Target, the YgjP-like metallopeptidase domain-containing protein from Bacteroidales: MGHRQAMNSTTVNHPQFGAVKITMRVSARRISARWKDGIVHFTIPPGCTGERLHEAIEILAPRLLKRRPELVYREGQVIDIAGLPVMIKRQGVKPDRVLGSMHDNAAYLEVGTAINLDSMAATRTISTLLCRIAEKAAPDLLIPRAIGLAREIGVAPASWHIMRGFRTLGKCTSRREIHLSYVIAFLPQELRDYVVWHELAHLSEMSHSPRFHAICDCYCHGREKQLTAALRAHRWQILK

Starting minibinder: MEYKLTPEEQKVFTEQTQLAAKYGLSGKIFFILAELPLKLVGVTLEEKKEILKEFEERLKKYPEELQEFFKEKVTPAILS

All structures and binding effects described here come from computation rather than measurement.

## Trial 1: Y3S, I32M, V43Y

Together, Y3S, I32M and V43Y are predicted to weaken binding greatly relative to the reference, the best design so far and for now the starting one. In the reference, binder Y3 forms backbone hydrogen bonds with target S9 and T10, binder I32 rests against target E51, and binder V43 has no stable contact. The variant cannot be placed reliably, and no single change can be blamed.

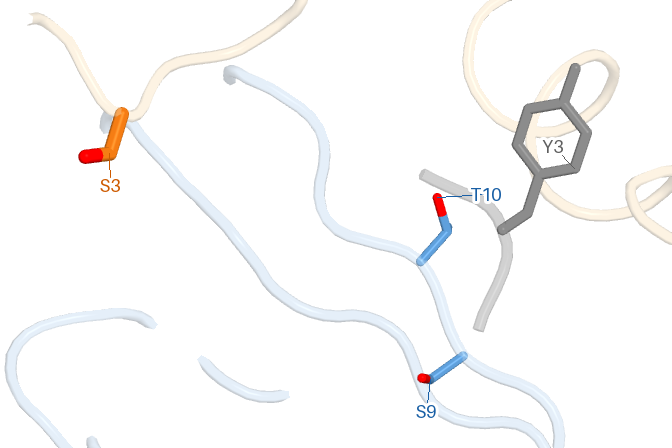
Y3S near target S9 and T10, with the variant overlaid on the earlier pose, the old side chain gray, the new one orange and target residues blue. In every panel, a dashed line is a polar contact in that particular model; the text follows the consensus of the predictions, so the two can differ.

## Trial 2: E2L, F30N

With E2L and F30N, predicted affinity is much lower. Binder E2 only grazes target S9 and T11, whereas binder F30 lies against target V12, N13, H14, P15 and V20. A small polar amide may suit that partly hydrophobic patch poorly, but the variant's placement is uncertain and E2L could also contribute.

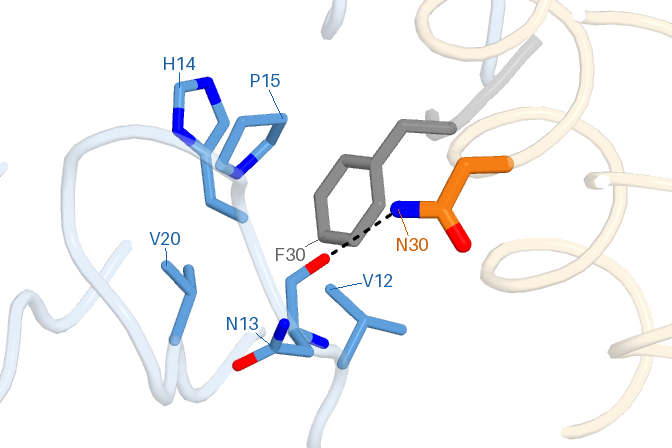
F30N beside target V12, N13, H14, P15 and V20.

## Trial 3: F30H

F30H alone gives a far poorer predicted binder, with no dependable bound arrangement. Histidine keeps an aromatic ring but is more polar, so ring shape alone seems insufficient against target V12, P15 and their neighbours.

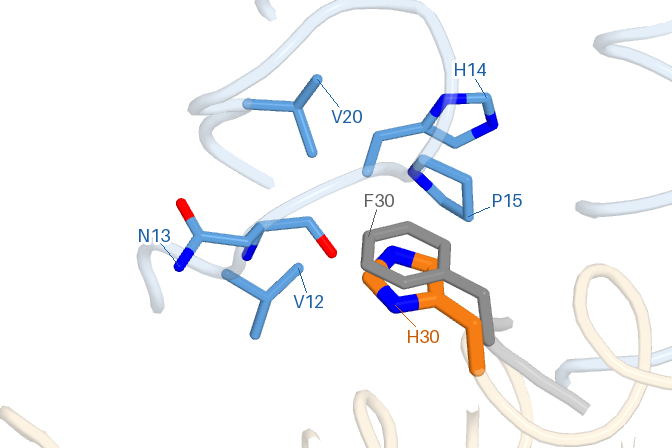
F30H with target residues V12 through P15 and V20.

## Trial 4: Q10M, L38H

Combining Q10M and L38H is expected to reduce affinity sharply. Binder Q10 originally touches target N13, and binder L38 sits against target N8, S9, T10 and I22. Histidine may fit the leucine's space badly, though the variant's position is unresolved and the two changes cannot be separated.

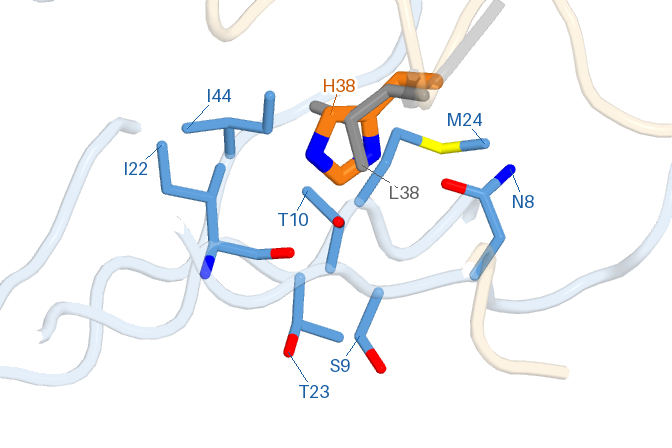
L38H near target N8, S9, T10, I22 and I44.

## Trial 5: M1Q, P37M

The pair M1Q and P37M is predicted to strengthen binding, and this variant becomes the reference. Binder Q1 keeps the backbone hydrogen bonds to target M7 and S9 but loses methionine's contact with target Q5. Binder M37 touches target T10, as proline did.

Elsewhere, binder F13 reaches target V12, binder K28 meets target E51, and binder K61 forms a salt bridge with E51, while binder F30 leaves target V20. Replacing a helix proline may let the binder settle differently, but neither change is tested alone.

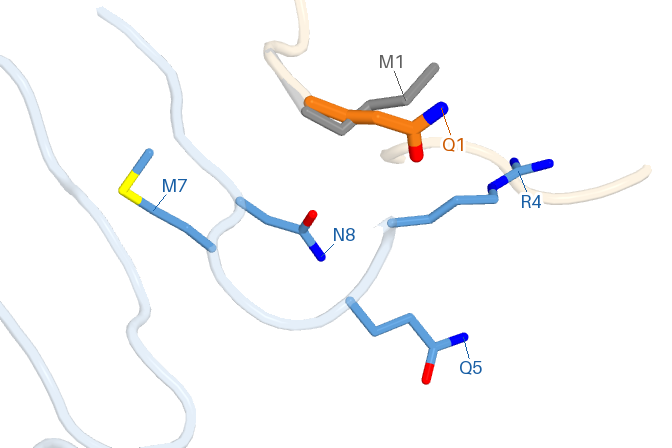
M1Q alongside target R4, Q5, M7 and N8.

## Trial 6: V41I

The modelled interface deteriorates markedly with V41I. Either side chain at this binder loop position touches target N8, but binder L38 loses its contact with target I22. The extra carbon may shift nearby packing in this design, though that hardly explains so large an effect.

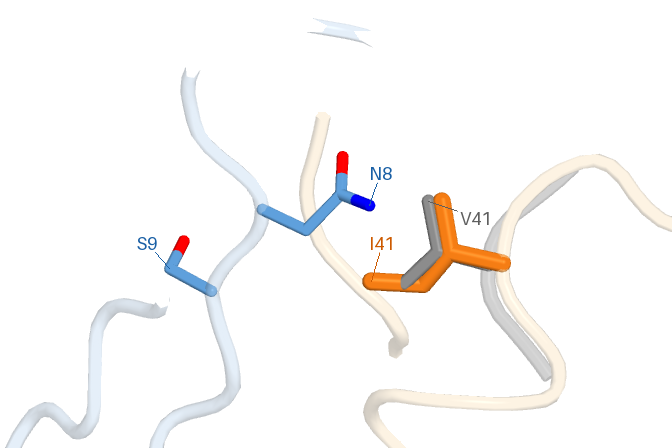
V41I near target N8 and S9, with the old binder overlaid on the new pose.

## Trial 7: E35Q

E35Q is predicted to weaken binding severely. Binder E35, in helix 2, lies against target T49 and hydrogen-bonds to the backbone of target G50, close to the like-charged target E51. Glutamine would remove that repulsion, yet the variant finds no reliable placement. A carboxylate is a strong acceptor for backbone NH groups, and that interaction may outweigh the repulsion.

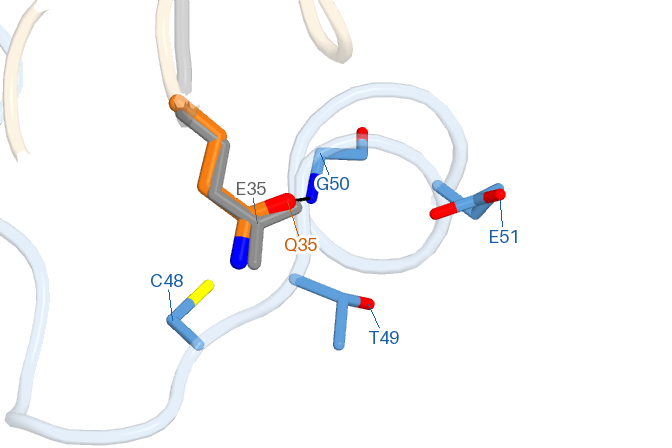
E35Q beside target C48, T49, G50 and E51.

## Trial 8: E2N

Predicted affinity is lower with E2N. Binder E2 only brushes target S9, T10 and T11, while asparagine forms a hydrogen bond to S9. The contacts do not explain the decline, but an exposed hydrogen bond competes with water and need not bring a net gain.

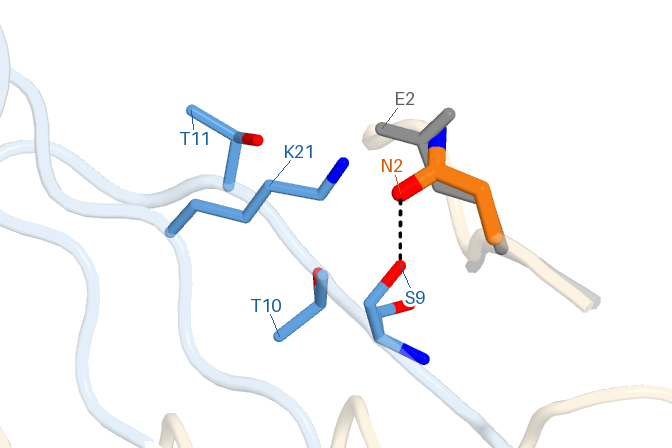
E2N near target S9, T10, T11 and K21.

## Trial 9: V41Q

V41Q makes a much poorer predicted binder. Binder Q41 retains the contact with target N8 and adds a hydrogen bond to the backbone of target S9, while binder E2 gains one to target T11. These gains leave the outcome unexplained. As isoleucine also fares badly, this design may have little tolerance for a larger residue at 41.

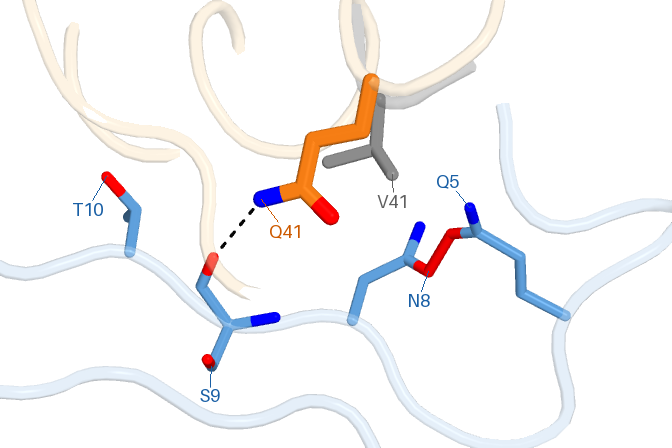
V41Q with target Q5, N8, S9 and T10.

## Trial 10: F30T

F30T is expected to enhance affinity and is carried into the reference. Binder F30 spans target V12 through P15, whereas threonine touches only V12. Binder F31 now also reaches V12, and binder I32 gains target G50. Meanwhile, binder Y3 loses its backbone hydrogen bonds to target S9 and T10, and binder F13 leaves V12.

A compact, branched side chain may let helix 2 seat better while offering V12 a methyl group. Asparagine and histidine lack that group, although both were tried in an earlier background.

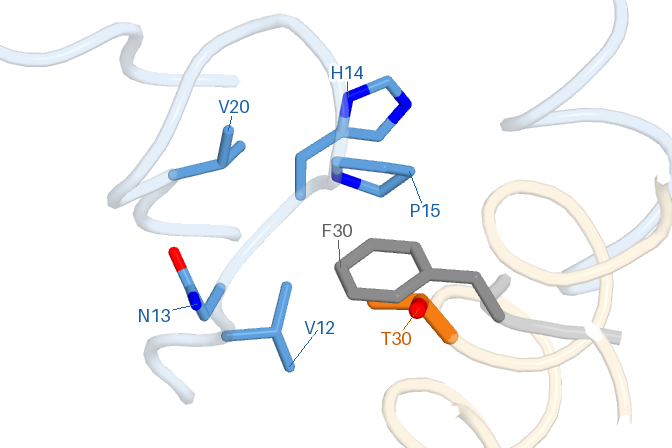
F30T against target V12, N13, H14, P15 and V20.

## Trial 11: T17V

T17V leaves predicted affinity essentially unchanged, and the reference stays. Neither residue at this helix 1 position has a lasting target contact in the current design, which probably explains why swapping a hydroxyl for a methyl matters little.

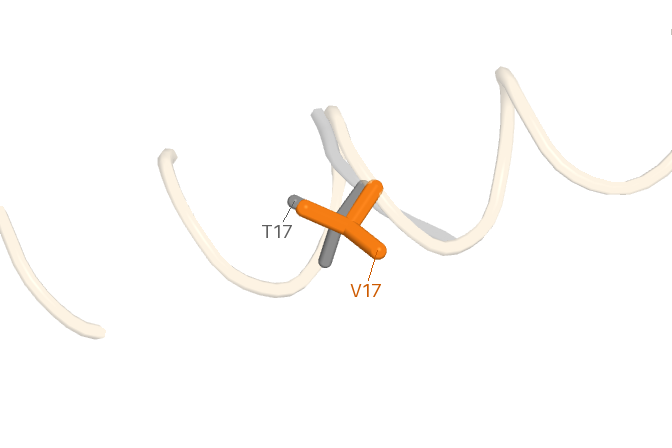
T17V, with no target residue close enough to draw.

## Trial 12: Q18N, L45Q

With Q18N and L45Q, the modelled interface deteriorates. Neither binder position contacts the target consistently, before or after, so contacts offer no explanation. Asparagine is less favorable in helices and glutamine is less hydrophobic than leucine, so either change might unsettle the binder's own fold.

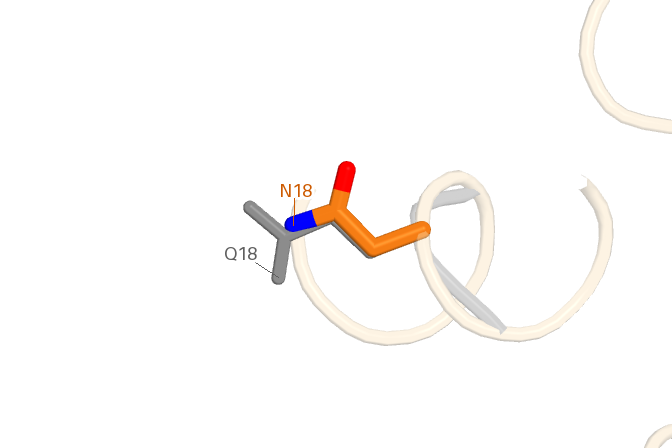
Q18N, with no target residue near enough to show.

## Trial 13: E2L, I32V

E2L together with I32V is expected to reduce affinity substantially. Binder L2 skims target S9 and T10 but no longer T11, and binder V32 touches target G50 and E51 just as isoleucine does. Looser packing by valine or an exposed leucine could be responsible, but such similar contacts do not settle it.

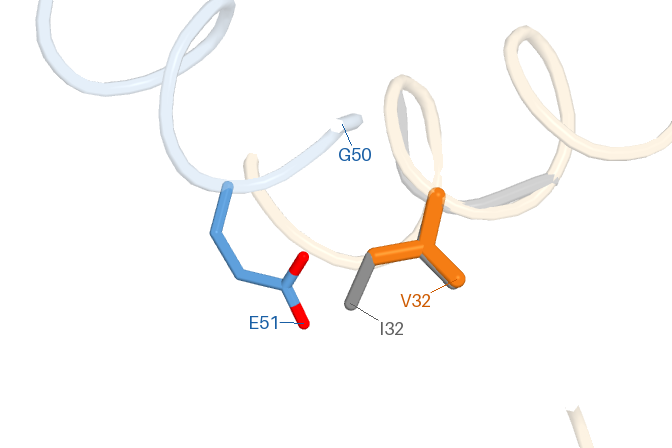
I32V beside target G50 and E51.

## Trial 14: L38F, R58E

Predicted affinity is far lower with L38F and R58E. Binder F38 keeps leucine's contacts with target N8, S9 and T10 and extends to target I22, M24 and I44. R58E, however, replaces a salt bridge to target E51 with a like-charge pairing. Binder K28 and E35 lose their proximity to E51, and binder V41 leaves N8. Charge repulsion is a plausible cause, though the bulky ring could also displace the binder.

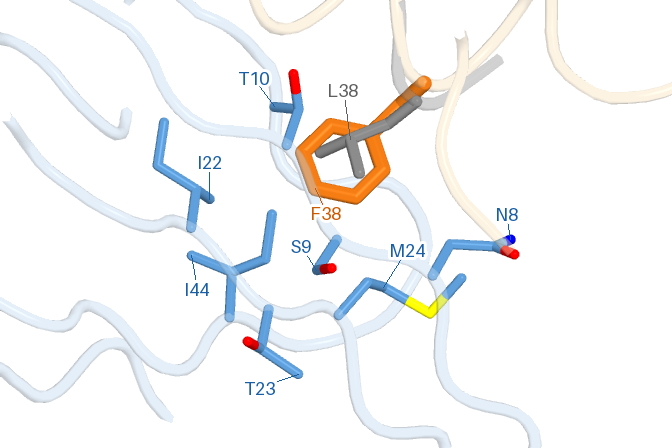
L38F among target N8, S9, T10, I22, M24 and I44.

## Trial 15: I32R, L38N, V41S

The combination of I32R, L38N and V41S is predicted to weaken binding drastically. In the reference, binder I32 covers target G50 and E51, binder L38 lies along target N8 through T10, and binder V41 meets N8. All become polar or charged, and the variant has no trustworthy placement. Lost hydrophobic packing is a likely reason, with each change's share unknown.

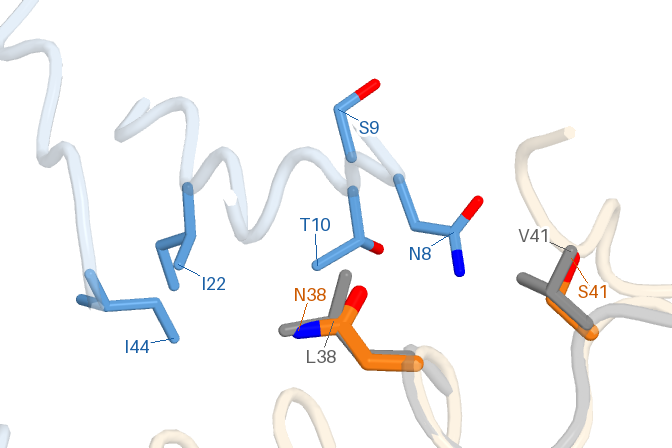
L38N and V41S near target N8, S9, T10, I22 and I44, with the variant overlaid on the earlier pose.

## Trial 16: L5P, T14N, V41I

The modelled interface improves with L5P, T14N and V41I, and all three enter the reference. Binder positions 5 and 14 have no persistent target contact before or after, and binder I41 touches target N8 as valine did. Binder Y3 regains its backbone hydrogen bonds to target S9 and T10, perhaps because proline stiffens the N-terminal loop. No change can be credited alone, but the contrast with trial 6 suggests that the effect of I41 depends on the surrounding sequence.

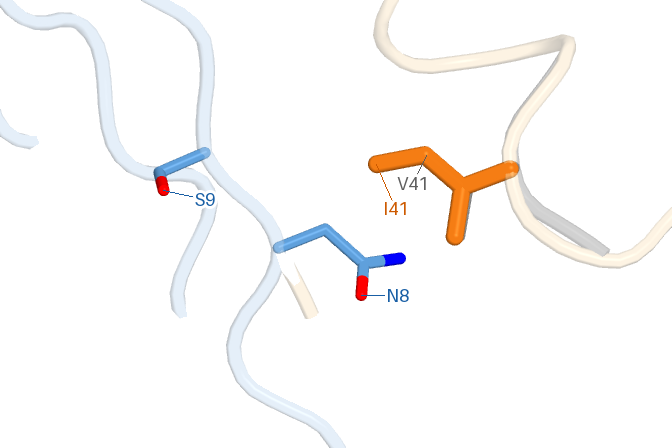
V41I next to target N8 and S9.

## Trial 17: Q1M, I41V

Reverting two positions with Q1M and I41V gives a poorer predicted binder. Binder M1 keeps the backbone hydrogen bonds to target M7 and S9 and regains contact with target Q5, while binder V41 still touches target N8. The contacts do not account for the decline. The predictions prefer Q1 and I41 as a pair here, without showing which matters more.

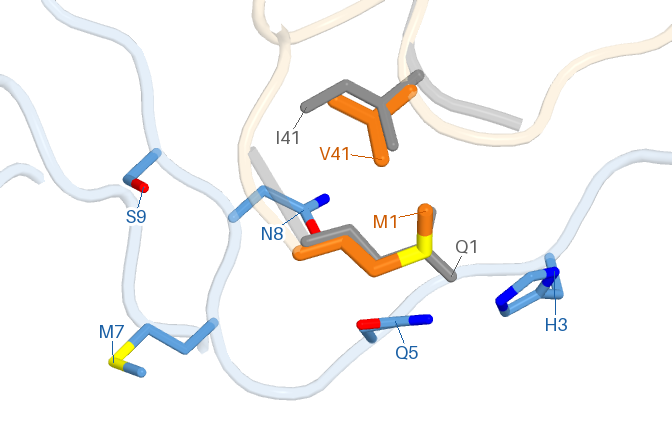
Q1M and I41V near target H3, Q5, M7, N8 and S9.

## The best design

The design from trial 16 is the best overall, carrying M1Q, L5P, T14N, F30T, P37M and V41I. It is a far better predicted binder than the start, and its interface is modelled with confidence.

Final sequence: QEYKPTPEEQKVFNEQTQLAAKYGLSGKITFILAELMLKLIGVTLEEKKEILKEFEERLKKYPEELQEFFKEKVTPAILS

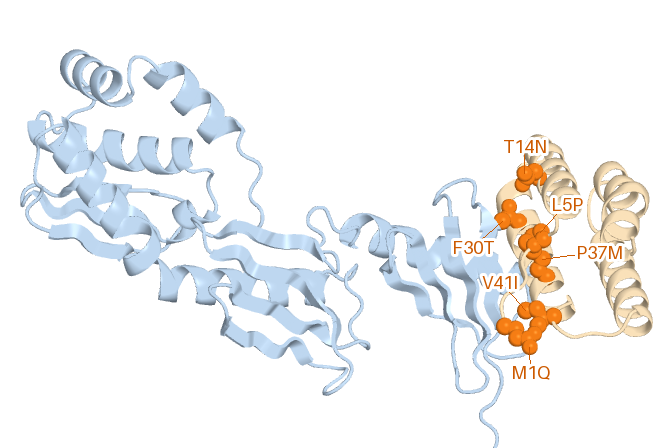
The final complex, with the target pale blue, the binder pale orange and side chains that differ from the start as orange spheres.

## What the target wants

Along target M7 through T10, the predictions favor backbone hydrogen bonds from binder Q1 and Y3, flanked by nonpolar M37, L38 and I41. Leucine is the preferred residue at 38, although its replacements all came with other changes. Position 41 suits valine or isoleucine, depending on background.

In helix 2, the favored arrangement is a compact T30 against target V12, next to a large hydrophobic F31 that reaches target V12, H14, I22, G50, L53, H54 and I57. F31 is never varied, so its importance is inferred from contacts. Binder I32 covers target G50 and E51, and binder E35 supplies a carboxylate for the G50 backbone. Target E51 is also met by salt bridges from binder R58 and K61, a hydrogen bond from binder Y62, and contact with binder K28, which touches target H54 too.

The predictions argue against neutralizing binder E35 or introducing histidine at 30, asparagine at 2 or glutamine at 41. Less directly, they discourage a negative charge at 58 and polar replacements for the hydrophobic contact residues at 32 and 38. Added contacts or hydrogen bonds alone do not ensure higher predicted affinity.